# Mutating a minibinder against a Bacillaceae DJ-1/PfpI domain-containing protein

Target sequence: MNKFAFIAYDDFAIWQVALLQKFLKDKSWKMETFSIDGSNVSTDGGIVINVEKSIETEDPNEYDLILLPGGNVTSSLIENQPLRTFLRCYKGNIAASCASAVLLAASGLINGKYTCMPQTNDQYSHLFRNGNYDGSDVCIYKNIITSKGPAHYGFMMAILEKLELTKMDPNLEKIALNLSRNPRASDINGSSI

Starting 63-residue binder: SNETPEERQIRKEKYLIILLRDNNADAIRKGDQAKIAELLEKIRGYSEAARQIGKELIAEYQQ

Predicted complex (target, then binder):
């Protein structure tokens, strides 16, 4: 059974990843929720999240994906040595939304194309010094997917495609679009989605 | 994966050793023998393969 490590931290933006988590569960992927020390955390909307695992004690290579939501990425997260070791030692697919790309940069993983919000890129330019800022909504480079926070539909679809979960389910993209944007029929038929 | 249970255990022990080394990097680089001895004692119960890896990883930080 495939499983992914979901890296939770206080005030993370659950809305960027909630639908993705639903579709991964529908595809029989198991989510294991991490925090730095294994303590519970709250979402940016105030829901308390039960945490199952600690970054300080678990081998990241037990997982088929690491998923990093956006949110309030503090200096203590950026400087956290266990998190840097966890991300640096991981060999599989990593997906980081919004400001959480900084955590990849801090861990030495941003060595090619990436994206995030332009102001985040400017603020942390020293950590991104080995990267090539793409500025797109969603960026795929080798095993790393990065995105801007508002691009959560595109981020989700890039991940599902990378994991090869769209090939055998031709309706998945349409269902995901409906749940994300509730488009009108004219928007689907008369324009690029 | 194609990992045996023993191979999986060694991989996990290697990761925990890397984590111990990284969390104590400054002490290891300075040659703090009491801290190094403490770290080697923490891994004493690991497999012989993992303990040998631990000694090598600590030595890398002392170069």
């Amino acid at each position: 059974m495939n499983k992914f490590a979901f890296i939770a931290y206080d005030d993370f933006a659950i809305w960027q990843v909630a639908l993705l988590q639903k579709f991964l569960k529908d595809k029989s992927w198991k989510m294991e929720t991490f925090s730095i020390d294994g303590s519970n955390v709250s979402t940016d909307g105030g829901i308390v999240i039960n945490v199952e695992k600690s970054i300080e004690t678990e081998d990241p290579n037990e997982y088929d994906l690491i998923l990093l939501p956006g949110g309030n990425v503090t200096s203590s997260l950026i400087e956290n040595q266990p998190l840097r070791t966890f991300l640096r030692c991981y060999k599989g697919n990593i997906a980081a939304s919004c400001a959480s790309a900084v955590l990849l940069a801090a861990s030495g993983l941003i060595n090619g194309k990436y994206t995030c919000m332009p102001q985040t890129n400017d603020q942390y330019s020293h950590l991104f010094r080995n990267g090539n800022y793409d500025g797109s909504d969603v960026c795929i480079y080798k095993n790393i997917i990065t995105s801007k926070g508002p691009a959560h539909y595109g981020f989700m679809m890039a991940i599902l495609e990378k994991l090869e979960l769209t090939k055998m389910d031709p309706n998945l993209e349409k269902i995901a679009l409906n749940l994300s944007r509730n488009p009108r029929a004219s928007d689907i038929n008369g324009s690029s989605i | 994966s194609n990992e045996t249970p023993e191979e999986r255990q060694i991989r996990k022990e290697k990761y925990l050793i890397i984590l111990l080394r990284d969390n104590n990097a400054d002490a290891i680089r300075k040659g703090d023998q009491a801290k190094i001895a403490e770290l080697l004692e923490k891994i004493r119960g690991y497999s012989e393969a993992a303990r040998q890896i631990g000694k090598e990883l600590i030595a890398e930080y002392q170069q």

The site on this DJ-1/PfpI protein combined an acidic loop, Ile55 to Glu62, with a helical surface formed by Gln81, Pro82, Thr85, Phe86, Arg88 and Cys89. The binder's first helix lay across both. All structures and outcomes here were computed, so they are plausible predictions that no experiment has checked.

Each candidate was made from the running best, initially the starting design, and compared with it. Mutations were in the binder's first helix unless noted.

## Leu19→Thr

Leu19 rested against the target's Glu56, Pro82 and Thr85. Threonine was predicted to impair binding. It only grazed Glu56 and Thr85, probably being too short to fill the space. Binder Tyr15 also lost its packing against target Thr85 and gained a hydrogen bond to the Ile55 backbone.

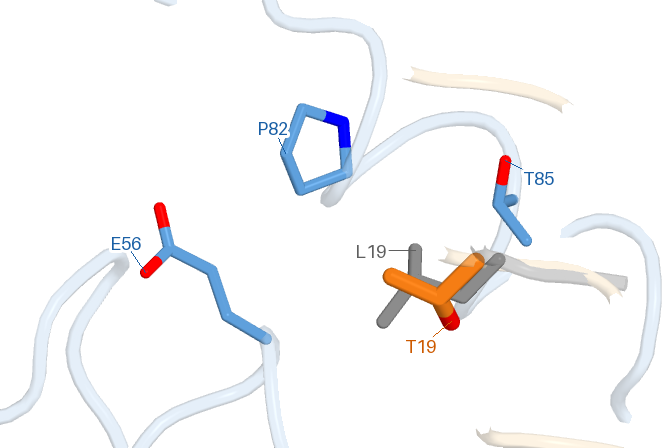
Leu19→Thr, with the old side chain gray, the new one orange, and target Glu56, Pro82 and Thr85 blue. Here and below, any dashes link polar atoms that lie close in one sampled model; the discussion ignores those that don't recur across predictions.

## Asp22→Ser

Asp22 touched target Gln81, hydrogen-bonded to Thr85 and formed a salt bridge with Arg88. With serine, predicted binding fell sharply, and the binder could not be placed reliably. Losing the negative charge opposite Arg88 was a likely cause.

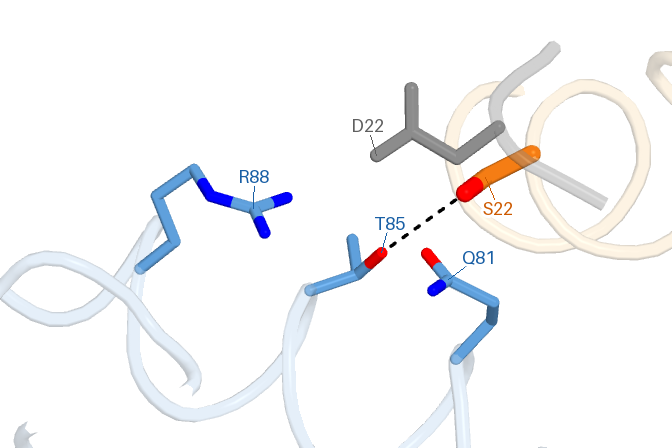
Asp22→Ser beside target Gln81, Thr85 and Arg88.

## Arg11→Gln, Lys12→Ser and Asn23→His

Arg11 formed salt bridges with target Asp59 and Glu62, which Lys12 only brushed, while Asn23 grazed target Gln81 and Pro82. The combination was predicted to impair binding greatly, leaving no dependable pose. Removing two positive charges near the acidic loop may explain this, though no mutation was isolated.

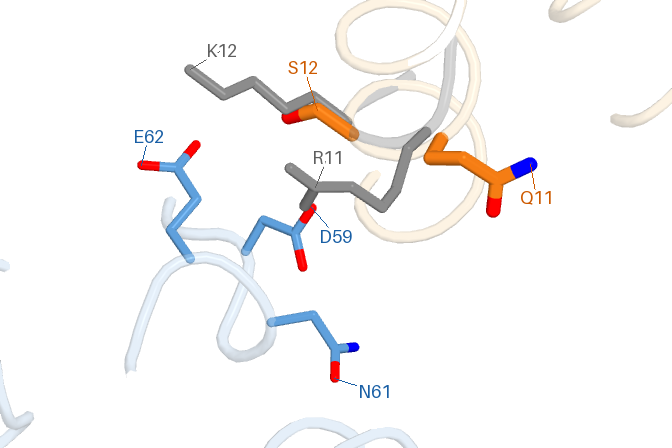
Arg11→Gln and Lys12→Ser with target Asp59, Asn61 and Glu62.

## Lys12→Ile, Leu16→Val and Leu19→Gln

Lys12 lightly touched target Asp59 and Glu62, Leu16 skimmed Thr57, and Leu19 sat against Glu56, Pro82 and Thr85. Modelled binding was far poorer, and the binder's position became uncertain. A polar amide may have replaced Leu19's hydrophobic packing badly, but the other mutations could have contributed.

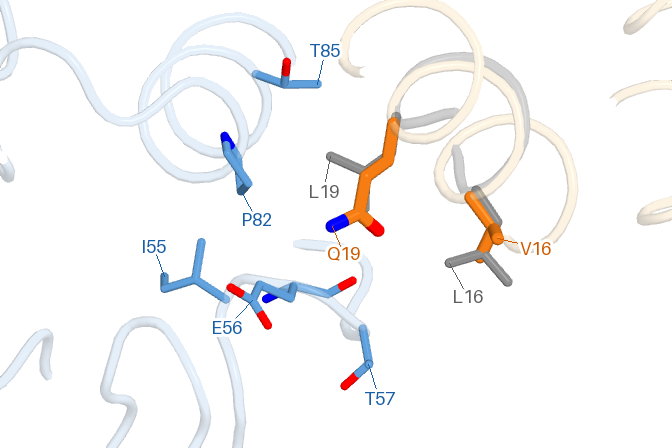
Leu19→Gln and Leu16→Val, overlaid on the earlier pose, near target Glu56, Thr57, Pro82 and Thr85.

## Ile18→Ala

Ile18 made only glancing contact with target Thr85, Arg88 and Cys89. Alanine was predicted to impair binding severely, and no trustworthy pose emerged. Such light contacts did not explain the size of the loss; perhaps the branched side chain supported its neighbors.

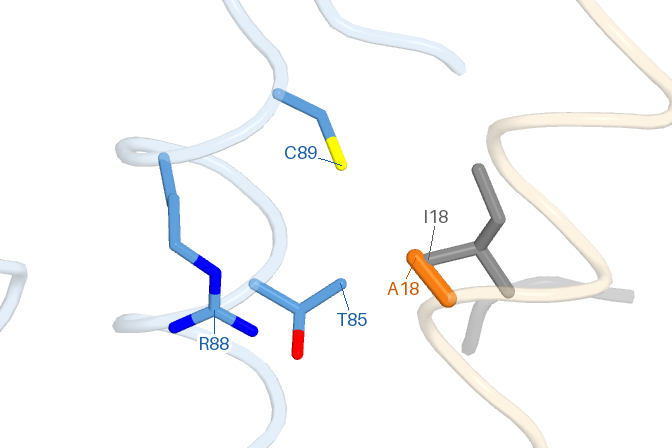
Ile18→Ala opposite target Thr85, Arg88 and Cys89.

## Lys12→Tyr and Leu19→Arg

Lys12 lay at the fringe of target Asp59 and Glu62, and Leu19 covered Glu56, Pro82 and Thr85. This pair greatly impaired predicted binding, with no reliable placement. Arginine might in principle have paired with Glu56, but a charge probably suited this packing site poorly. Its effect could not be separated from the tyrosine's.

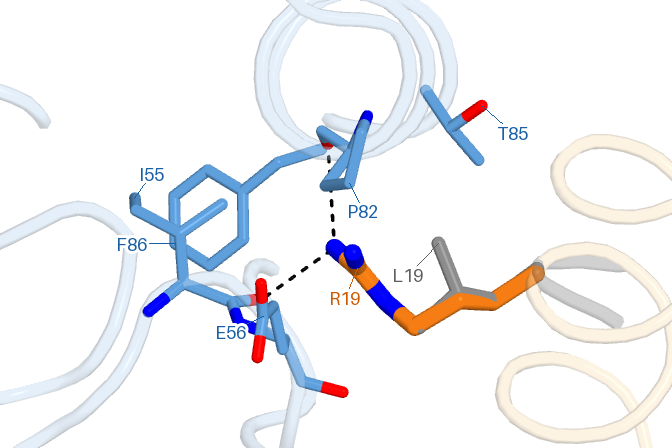
Leu19→Arg among target Ile55, Glu56, Pro82, Thr85 and Phe86.

## Arg11→Pro

Arg11 paired with the carboxylates of target Asp59 and Glu62. Proline was predicted to impair binding heavily and left the complex ill-defined. It cannot form those salt bridges and lacks the backbone NH that a helix needs, so lost charge and helix distortion were both plausible causes.

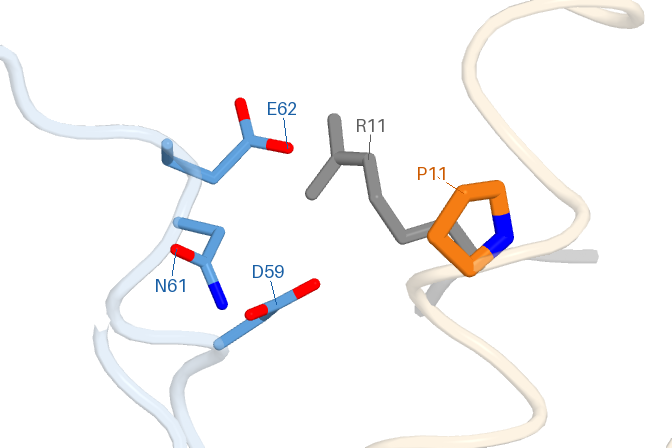
Arg11→Pro, superimposed on the earlier pose, with target Asp59, Asn61 and Glu62.

## Ile18→His

Ile18 sat just within reach of target Thr85, Arg88 and Cys89. Histidine brought a large drop in predicted binding and no credible pose. With both a methyl group and a flat ring faring badly, side-chain shape seemed to matter more than bulk alone.

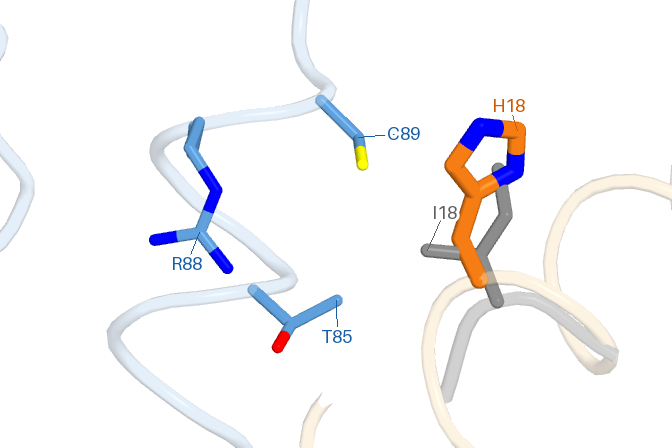
Ile18→His near target Thr85, Arg88 and Cys89.

## Arg21→Met

Arg21 held its positive charge close to that of target Arg88. Methionine was predicted to improve binding, and this candidate became the running best. Met21 made no lasting target contact, so the gain probably came from relieving repulsion near the salt bridge between binder Asp22 and target Arg88.

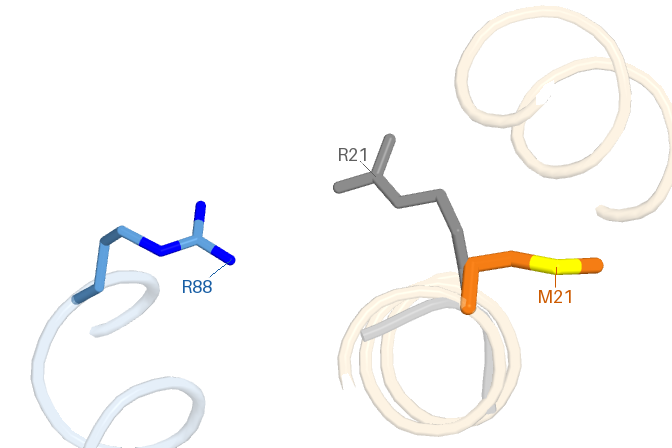
Arg21→Met and target Arg88.

## Leu19→Tyr

Leu19 nestled among target Glu56, Pro82 and Thr85. Tyrosine was predicted to impair binding strongly, and the binder had no convincing placement. The rigid aromatic ring may have been too large for a space that leucine fitted.

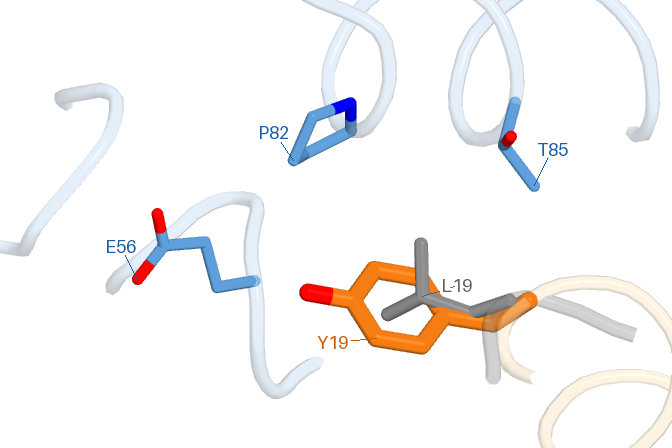
Leu19→Tyr with target Glu56, Pro82 and Thr85.

## Asn23→Thr and Ile58→Leu

Asn23 brushed target Gln81 and Pro82, whereas Ile58, in the binder's third helix, had no persistent target contact. Predicted binding improved, and both mutations joined the running best. Thr23 only grazed Gln81, Leu58 stayed off the interface, and binder Arg11 lost its packing against target Asn61. The contacts did not explain the gain.

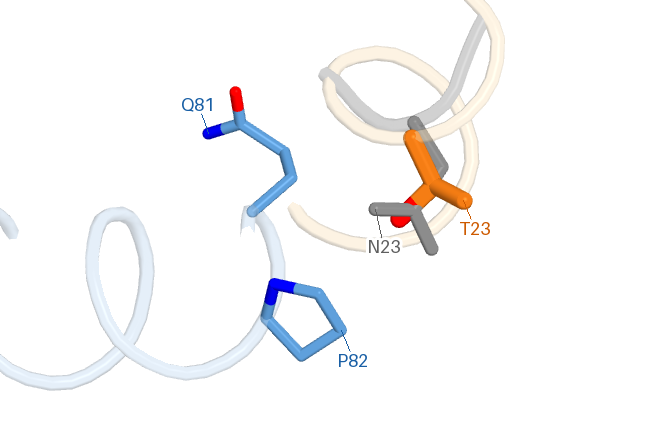
Asn23→Thr beside target Gln81 and Pro82.

## Leu19→Thr on the updated binder

Leu19 still lay against target Glu56, Pro82 and Thr85. In this background, threonine was predicted to impair binding greatly. It kept only Pro82, again suggesting insufficient reach. Binder Tyr15 lost target Thr85 and traded a hydrogen bond to the Phe86 backbone for one to the Ile55 backbone, while binder Arg11 gained packing against target Asp59.

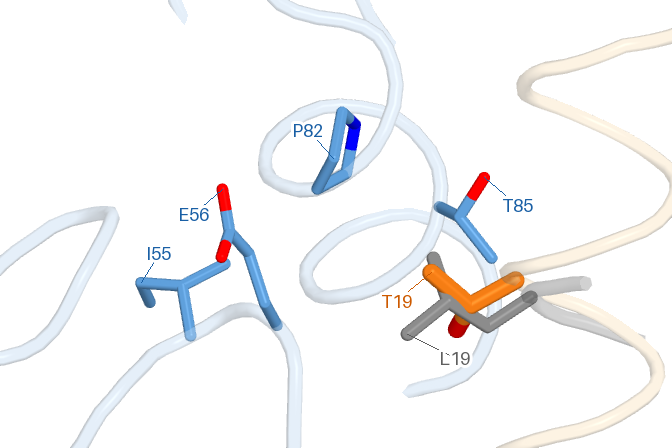
Leu19→Thr near target Ile55, Glu56, Pro82 and Thr85.

## Lys12→Ser, Leu19→Ser and Asp22→Glu

On the target, Lys12 grazed Asp59, Leu19 covered Glu56, Pro82 and Thr85, and Asp22 engaged Gln81, Thr85 and Arg88. Together the mutations were predicted to impair binding. Glu22 preserved the aspartate's interactions, Ser12 hydrogen-bonded to Asp59, and binder Arg8 gained packing against target Glu62. Ser19 only skimmed Pro82 and Thr85, making lost leucine packing the likeliest cause, though not an isolated one.

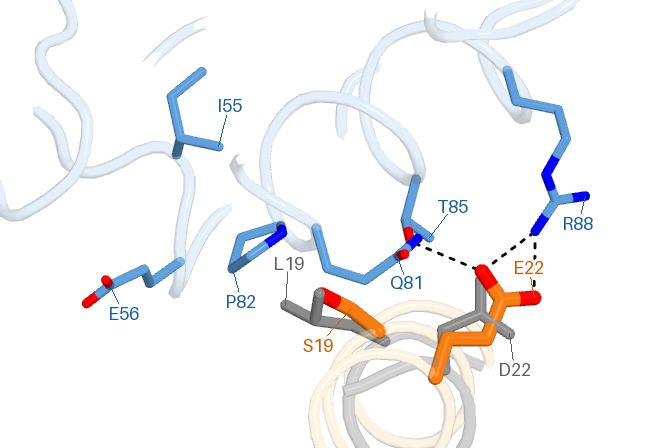
Asp22→Glu and Leu19→Ser with target Glu56, Gln81, Pro82, Thr85 and Arg88.

## Leu16→Phe, Ile17→Val and Ile18→Thr

Leu16 leaned on target Thr57, Ile17 had no stable target contact, and Ile18 brushed target Thr85, Arg88 and Cys89. This candidate was predicted to improve binding and became the running best.

Phe16 reached both Thr57 and Glu58 of the target, Val17 stayed clear, and Thr18 kept the same light contacts. Binder Arg11, Lys12 and Thr23 gained packing against target Asn61, Asp59 and Gln81, respectively. The ring may have covered the loop better while threonine preserved isoleucine's β-branched shape, but no single mutation could be credited.

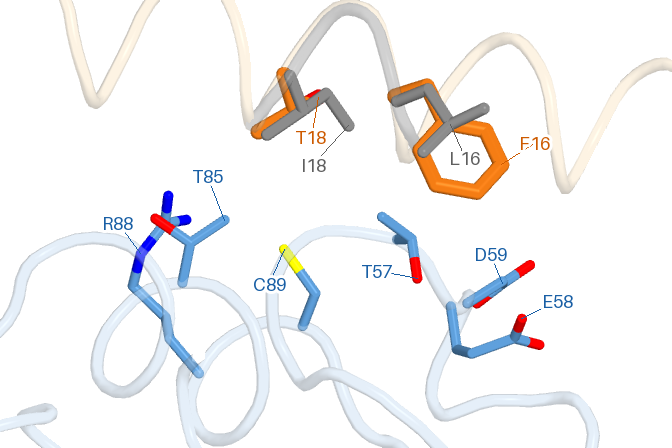
Leu16→Phe and Ile18→Thr with target Thr57, Glu58, Asp59, Thr85, Arg88 and Cys89.

## Phe16→Ile, Arg51→Tyr and Tyr61→His

Phe16 lay over target Thr57 and Glu58, while Arg51 and Tyr61, in the binder's third helix, made no consistent target contact. The set impaired predicted binding. Ile16 merely grazed Thr57, and binder Lys12 lost its packing against target Asp59. Reduced loop coverage was a plausible reason, although the third-helix mutations might have affected the fold.

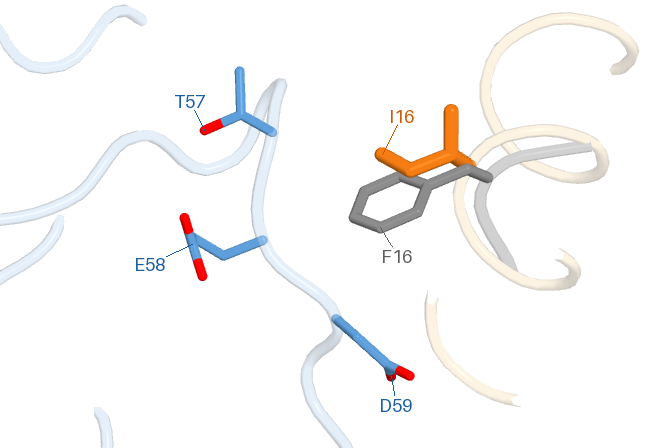
Phe16→Ile beside target Thr57, Glu58 and Asp59.

## Arg11→Lys, Tyr15→Phe and Asp22→Phe

Arg11 bridged target Asp59 and Glu62 and touched Asn61. Tyr15 sat between the target's loop (Glu58, Asp59, Pro60) and helix (Thr85, Phe86, Cys89), and Asp22 engaged target Gln81, Thr85 and Arg88. A severe loss of binding was predicted, with no reliable pose. Losing the carboxylate at position 22 could account for it, as with serine, but the shorter lysine and the missing tyrosine hydroxyl were never tested alone.

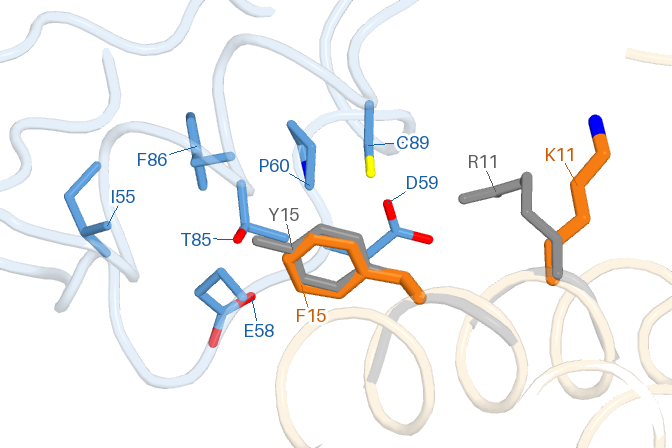
Tyr15→Phe and Arg11→Lys, overlaid on the earlier pose, near target Glu58, Asp59, Pro60, Thr85, Phe86 and Cys89.

## Gln9→Glu, Phe16→Ile and Thr23→Gln

Gln9 had no regular target contact, Phe16 covered target Thr57 and Glu58, and Thr23 rested on target Gln81 and Pro82. These mutations were predicted to impair binding greatly. Ile16 scarcely reached Thr57, Gln23 retained only Pro82, and binder Lys12 again lost its packing against target Asp59. Glu9 stayed out of contact. Thinner packing in two places, perhaps with added negative charge against an acidic site, may have combined to cause the loss.

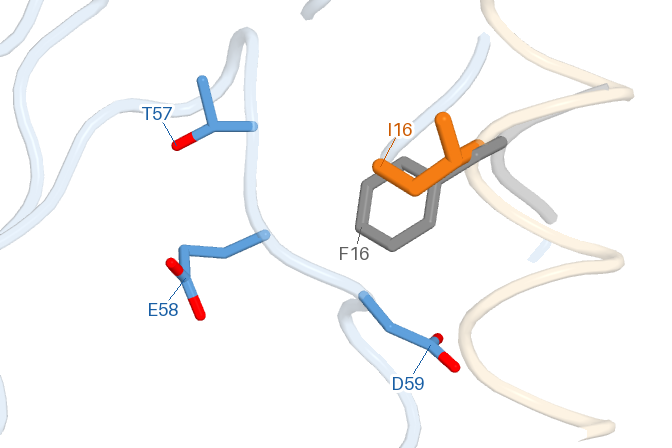
Phe16→Ile with target Thr57, Glu58 and Asp59.

## The best design and what the target wants

The best design carried Leu16→Phe, Ile17→Val, Ile18→Thr, Arg21→Met, Asn23→Thr and Ile58→Leu. It was predicted to bind far better than the start, with a confidently modelled interface.

Final sequence: SNETPEERQIRKEKYFVTLLMDTNADAIRKGDQAKIAELLEKIRGYSEAARQIGKELLAEYQQ

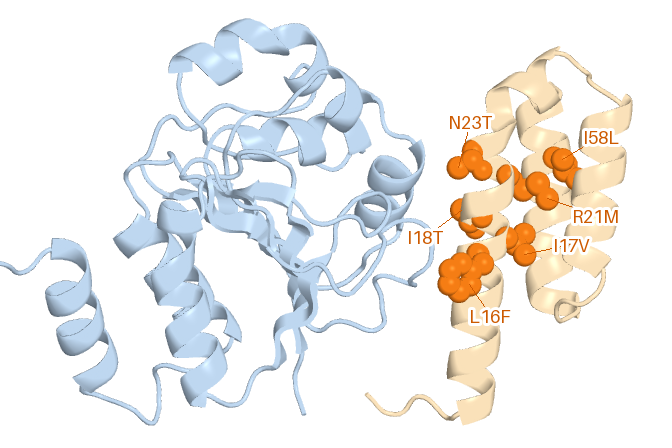
The final complex, with the target pale blue, the binder pale orange and the mutated side chains as orange spheres.

The predictions favored a helix with a hydrophobic center and complementary charges on either side. Binder Arg8 and Arg11 met the target's acidic loop, while a carboxylate at binder position 22 met target Thr85 and Arg88. Between them, binder Tyr15 spanned loop and helix, although it was never mutated alone, and position 19 favored the medium-sized, nonpolar leucine.

Around that core, the binder did best with a neutral residue at 21 and a β-branched one at 18. Phenylalanine at 16 and threonine at 23 also looked favorable, on evidence from combined mutations only. The predictions argued against shrinking, enlarging or adding polarity to Leu19, removing the charge at 22, placing proline at 11, or setting a positive side chain beside target Arg88.